The target is the Beta-lactamase-inhibitor-like PepSY-like domain-containing protein from a Flavobacteriaceae bacterium.

Target sequence: MKKISYFLLFLLTFCSKPPAELDYNTMLKKHISDESVQQLFKKYGKDYKFVNAYGMHFYNYEDLNLELNFSTTDTLRKVYFKSDAVQIPYGLTIADARNAVENKIGVADTYEIGASNLIGYYFDKNLTVIYKTKDTLDVDNGVKQYTLSILNKERILSK

Starting minibinder, the first baseline: MPDFARFVEDGELSIEPVEEAYREEFAEEGEVDEEEVEERAEETLAAIIAALAELGSEGDLELIDDVLDSLSESQFERVRAAALERAR

Backbone model:
Amino acid sequence: MKKISYFLLFLLTFCSKPPAELDYNTMLKKHISDESVQQLFKKYGKDYKFVNAYGMHFYNYEDLNLELNFSTTDTLRKVYFKSDAVQIPYGLTIADARNAVENKIGVADTYEIGASNLIGYYFDKNLTVIYKTKDTLDVDNGVKQYTLSILNKERILSK
Amino acid sequence: MPDFARFVEDGELSIEPVEEAYREEFAEEGEVDEEEVEERAEETLAAIIAALAELGSEGDLELIDDVLDSLSESQFERVRAAALERAR
């Protein structure tokens, strides 16, 4: 019985691998030629707008509201998710409000009140959540966007 | 405008040295308005980053990446917004 349970648990974890076709976290700080990054371009194709300005190389899938920001040496800095046209990490959606985000992944490690937006930082998830308003008491505050990037914890907490 | 080379040569482009430079200047002129210090410093920092990004030489590209990687999250998003606006 115990051996069957471990075998079934192993099969469930192996066969139920997340349906996340892309693992965006593995792409962070990788060169654009890396296979993890190339899988994204293979999946979504060449219908992006390229922008090179201010030391940033942008690959903007406008129909998907997905933006990639690369360094001058083409290493990926940030991924911006602005719609549910693509699957967002951690089971998150743009349709989620703050209460849904916090139910799914917990309260943020720290919050910042921007000029127009409440901002939540999740250091171990490489995640920034930008809410539509700066209202810190509204649990129905909607999500404007998610950003995936390596965060500087000390700099964020010292603000 | 403060000397850009000073802020870059230290290998730490951040808002605090720029703020301190303005704070010192305003103190010499009278009273220090911290909100004005912060606003002027952010404008100056964005201008420095934009100027470095326009240089484009091989040595300047490495410097640009170092500067961009040293920015706070809000500073980075400010440069990003400027970059996207310029490309329009």

All structures and binding effects described here are computed, not measured.

The pair D65S and A82M seems to diminish predicted affinity. On binder helix 4, Asp65 hydrogen-bonds to target Thr72 and forms a salt bridge with target Arg77, whereas the short, neutral serine only grazes them. On helix 5, Met82 makes less contact with target Tyr54 than alanine does. The lost polar bonds are a plausible cause, but the edits are not separated.

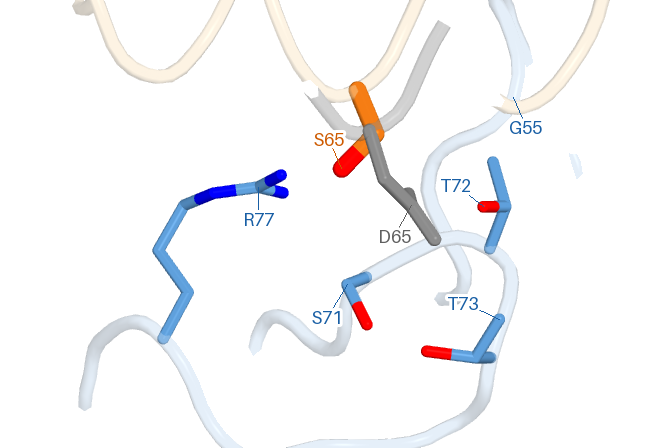
D65S beside target Thr72 and Arg77, with the old side chain gray, the new one orange and target residues blue. Here and below, any dashes link polar atoms that lie close in one sampled model; the text follows the consensus of the predictions, so the two can differ.

Introducing L84F gives essentially no shift in predicted binding. Leu84 on binder helix 5 rests against target Phe58, and phenylalanine also reaches target Val51 and Ala53. Packing lost elsewhere may offset this wider coverage, and the baseline stands.

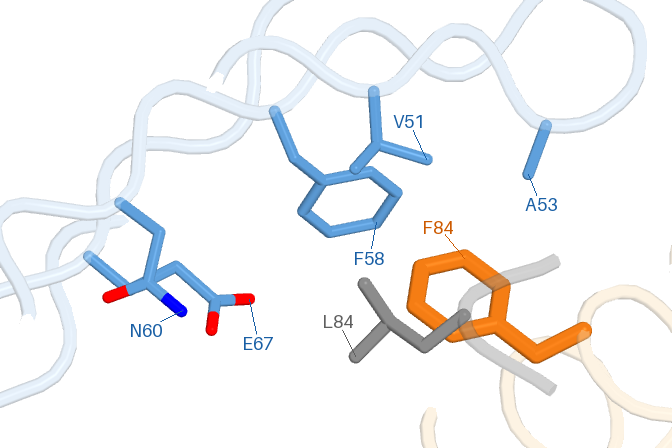
L84F near target Val51, Ala53 and Phe58.

With A50I, the binder is predicted to hold the target about as tightly as the baseline does. Either side chain at this helix 3 position meets target Tyr54. Salt bridges to target Arg155 and Lys29 appear elsewhere, while binder Leu68 and Phe76 lose some packing. The mutant is set aside.

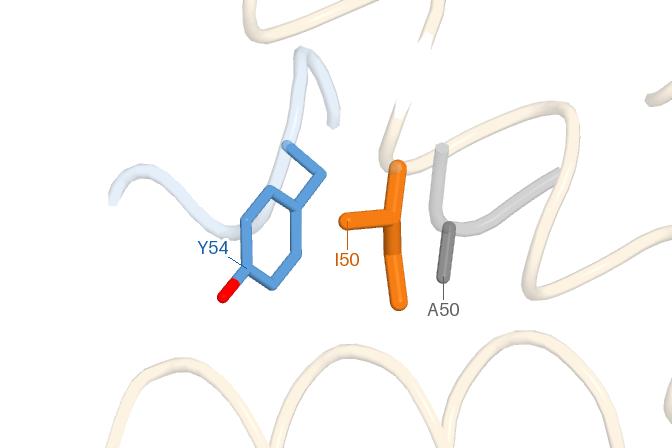
A50I next to target Tyr54.

The modelled complex bearing A50I and A83Y is likely looser than with the baseline. Binder Ile50 still meets target Tyr54, but on helix 5, tyrosine trades Ala83's contact with target Phe58 for one with target Met56. Since A50I alone is neutral, the tyrosine appears responsible, perhaps because its ring is too bulky here.

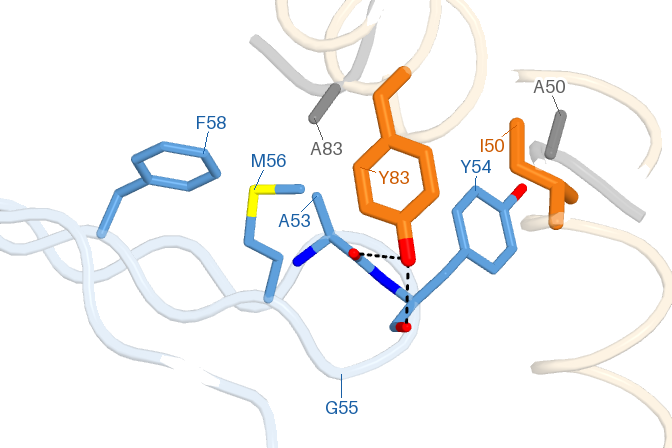
A83Y and A50I with target Ala53, Tyr54, Met56 and Phe58.

Together, F76L and E77Y leave a far weaker binder in the prediction. On baseline helix 5, Phe76 lies against target Met56, Asn69, Arg77 and Lys78, and Glu77 hydrogen-bonds to target Tyr80. The mutant cannot be placed reliably, so its contacts are unknown. Losing either the broad ring or the carboxylate could matter.

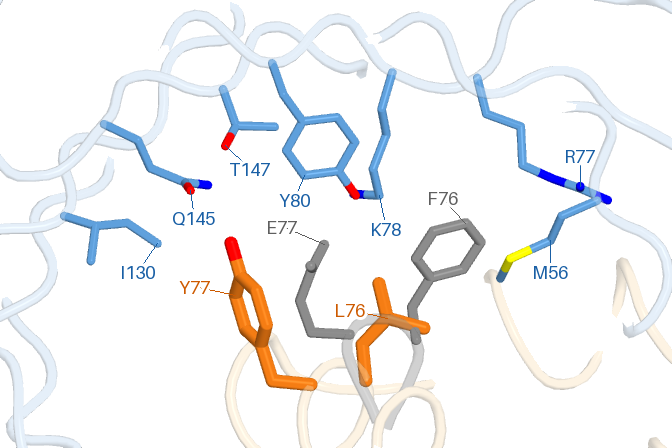
F76L and E77Y overlaid on the baseline pose, near target Met56, Arg77, Lys78 and Tyr80.

Binding is computed for A53I with E73K, which hurts it severely. Binder Ala53 on helix 3 touches target Tyr54, while Glu73 on helix 5 pairs with target Lys78 and leans on target Tyr121. No dependable pose emerges for the mutant. Reversing the charge could turn attraction into repulsion, although the larger isoleucine may also contribute.

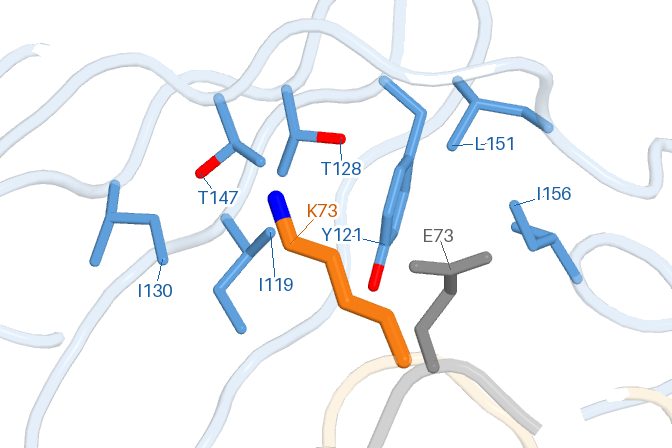
E73K overlaid on the baseline pose, near target Tyr121, Thr128 and Thr147.

L71A appears to lower predicted affinity. Position 71 lies in the binder loop between helices 4 and 5, where both side chains only brush target Arg155, so direct contacts do not explain the result. The leucine may support the binder's own shape, as packing by nearby binder Leu68 and Phe76 also changes.

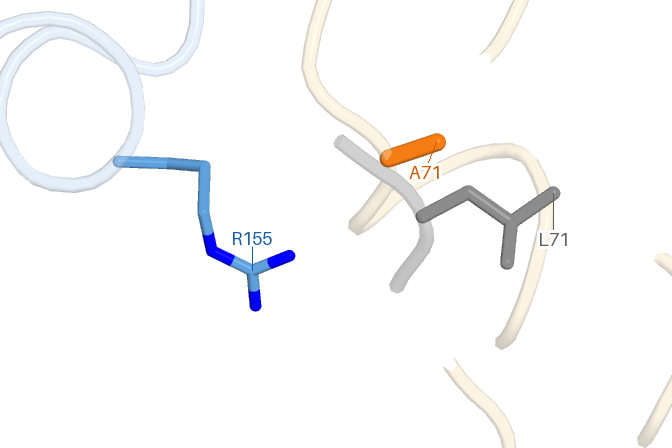
L71A near target Arg155.

Introducing L84M and R86A yields an improvement in predicted binding, and this mutant becomes the baseline. Both helix 5 positions keep their partners, with binder Met84 on target Phe58 and binder Ala86 on target Tyr54. Binder Ile64 gains contact with target Thr72, while some other packing on target Tyr54 is lost. Flexible methionine may fit better, or removing a long charged side chain may help, but neither edit can be credited alone.

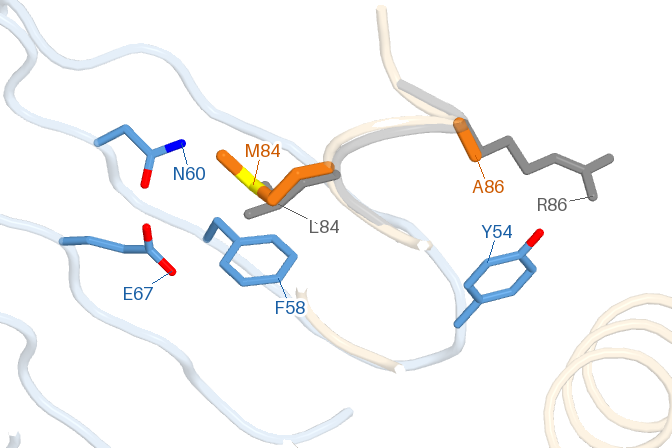
L84M and R86A with target Tyr54 and Phe58.

With L52Q and R80H, the binder is expected to hold the target more loosely than the new baseline does. Leu52 on binder helix 3 touches target Tyr54, whereas the polar glutamine finds no lasting partner. On helix 5, histidine preserves Arg80's packing against target Met56, Phe58 and Tyr80, but replaces its salt bridge to target Glu67 with a hydrogen bond. Either loss could account for the decline.

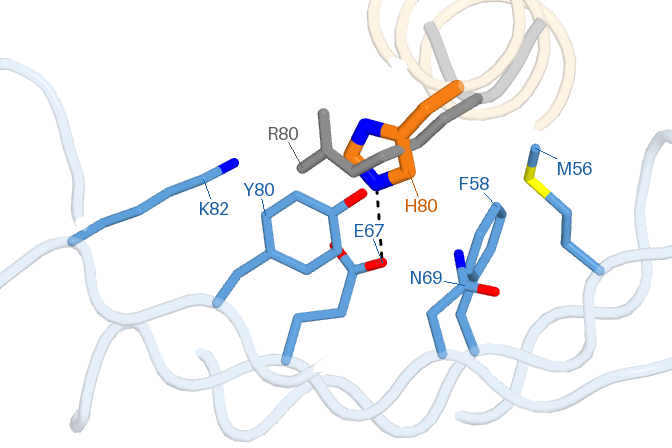
R80H among target Met56, Phe58, Glu67 and Tyr80.

The modelled complex bearing A83M is likely much looser than with the baseline. Binder Ala83 sits against target Ala53 and Phe58. Methionine reaches target Tyr54 and Met56 but gives up Phe58, as tyrosine does. The two results suggest that a small side chain lets helix 5 settle closely onto this surface.

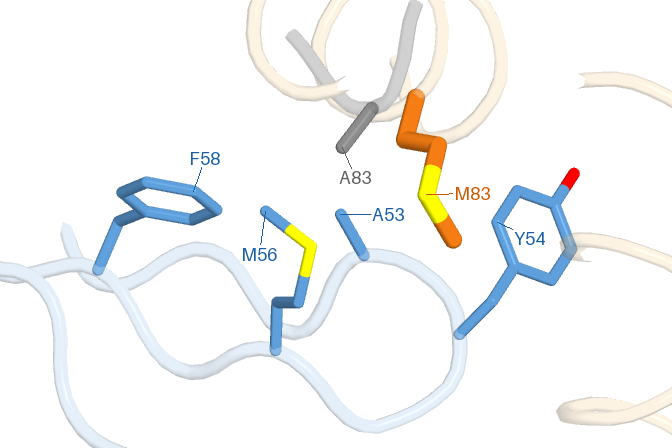
A83M among target Ala53, Tyr54, Met56 and Phe58.

L61K leaves the design a weaker binder in the prediction. Both leucine and lysine at this helix 4 position contact target Thr72, so the local contacts offer no clear explanation. A charge may suit this spot less well than a branched nonpolar group.

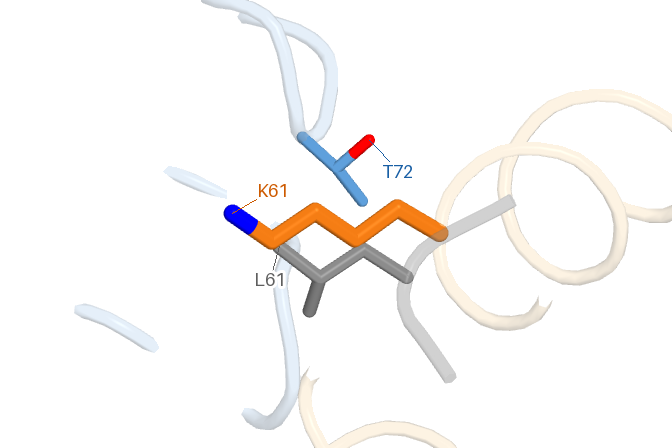
L61K beside target Thr72.

Binding is modelled for I64M with A86G, which hurts it greatly. Methionine on binder helix 4 keeps isoleucine's contact with target Thr72, while glycine exchanges Ala86's packing on target Tyr54 for a backbone hydrogen bond. Glycine could destabilize the end of helix 5, but its effect is not isolated.

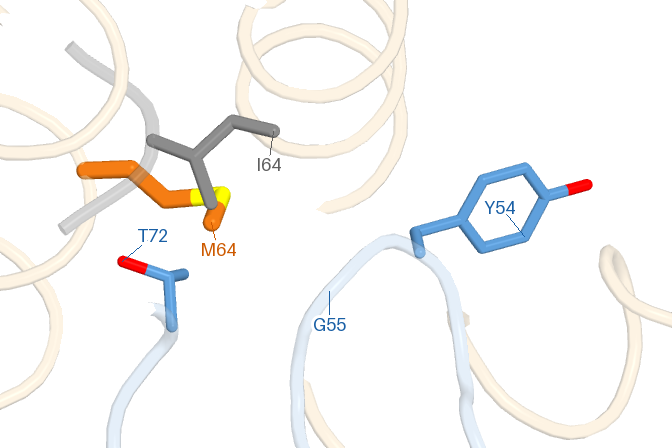
I64M with target Tyr54, Gly55 and Thr72.

A50I, now on the baseline carrying L84M and R86A, seems to enhance predicted affinity and is kept. In this background binder Ala50 has no persistent target contact, whereas isoleucine reaches target Tyr54. Binder Ala53 also regains that ring as binder Ile49 leaves it. In the starting design Ala50 already touches the ring, which may explain why the same edit is neutral there.

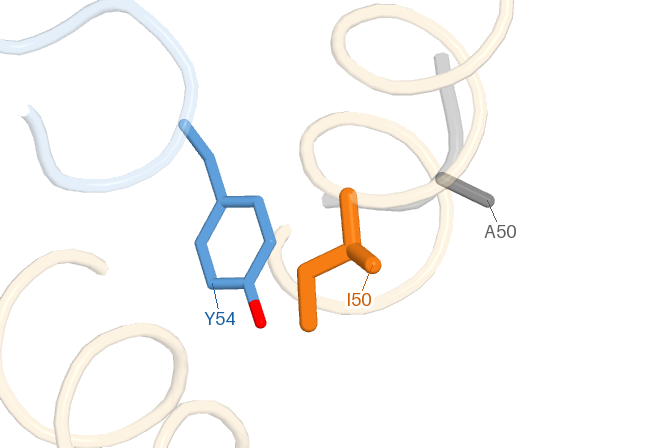
A50I beside target Tyr54, with the previous binder overlaid on the new pose.

Introducing P2K and S72L brings a steep decline in predicted binding. Binder Pro2 has no stable contact with the target, while Ser72, in the loop before helix 5, nestles against target Arg155 and Ile156. The mutant's placement is too uncertain to assign contacts. Leucine may crowd the site, though an effect of losing the proline cannot be excluded.

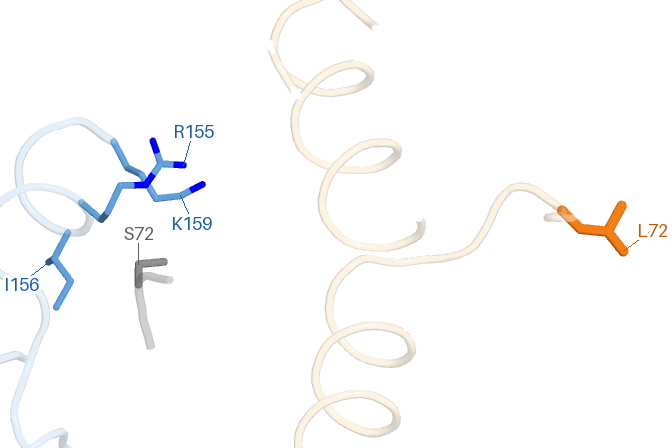
S72L overlaid on the baseline pose, near target Arg155, Ile156 and Lys159.

With L71M and F76N, the binder is predicted to hold the target far more loosely. Binder Leu71 only skims target Asn152 and Arg155, but binder Phe76 lies against target Arg77 and Lys78. The mutant has no trustworthy pose. A small polar asparagine probably cannot replace a ring against those long side chains, although neither Phe76 edit is tested alone.

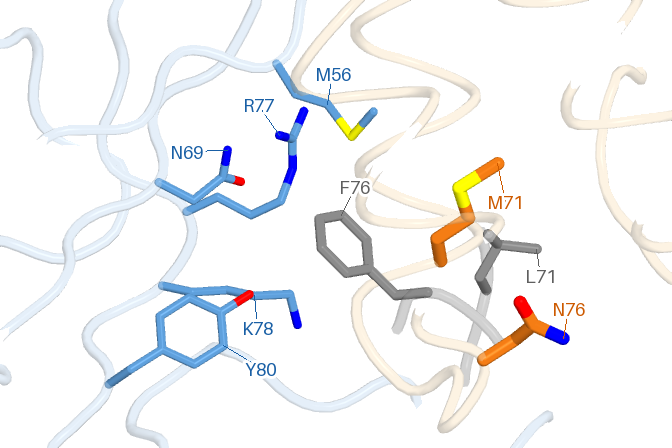
F76N and L71M overlaid on the baseline pose, near target Met56, Arg77 and Lys78.

The best design overall carries A50I, L84M and R86A, has a confidently modelled interface, and is predicted to bind far better than the starting minibinder.

Final sequence: MPDFARFVEDGELSIEPVEEAYREEFAEEGEVDEEEVEERAEETLAAIIIALAELGSEGDLELIDDVLDSLSESQFERVRAAAMEAAR

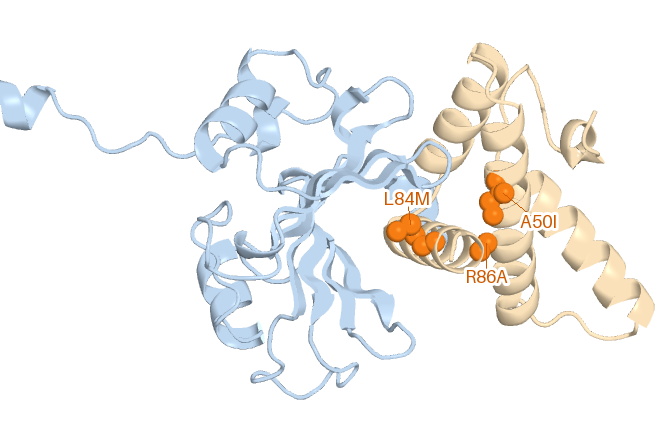
The whole final complex, with the target pale blue, the binder pale orange and the side chains changed by A50I, L84M and R86A as orange spheres.

The predictions favor a binder that covers the target's Ala53, Tyr54 and Phe58 patch with nonpolar side chains of suitable size: isoleucine at binder position 50, together with methionine at 84 and alanine at 86, and a small residue at 83. They also favor keeping the complementary charges of binder Asp65 and Asp69 against target Arg77, binder Glu73 against target Lys78, and binder Arg80 against target Glu67. Further support appears to come from binder Leu61 and Ile64 on target Thr72, the aromatic binder Phe76 on target Arg77 and Lys78, and the hydrogen bond from binder Glu77 to target Tyr80.

The clearest changes to avoid in the binder are bulk at 83, lysine at 61 and trimming Leu71 to alanine. With less certainty, because the edits come in pairs, the predictions also disfavor breaking the salt bridges, replacing Phe76, enlarging Ser72 and placing glycine at 86.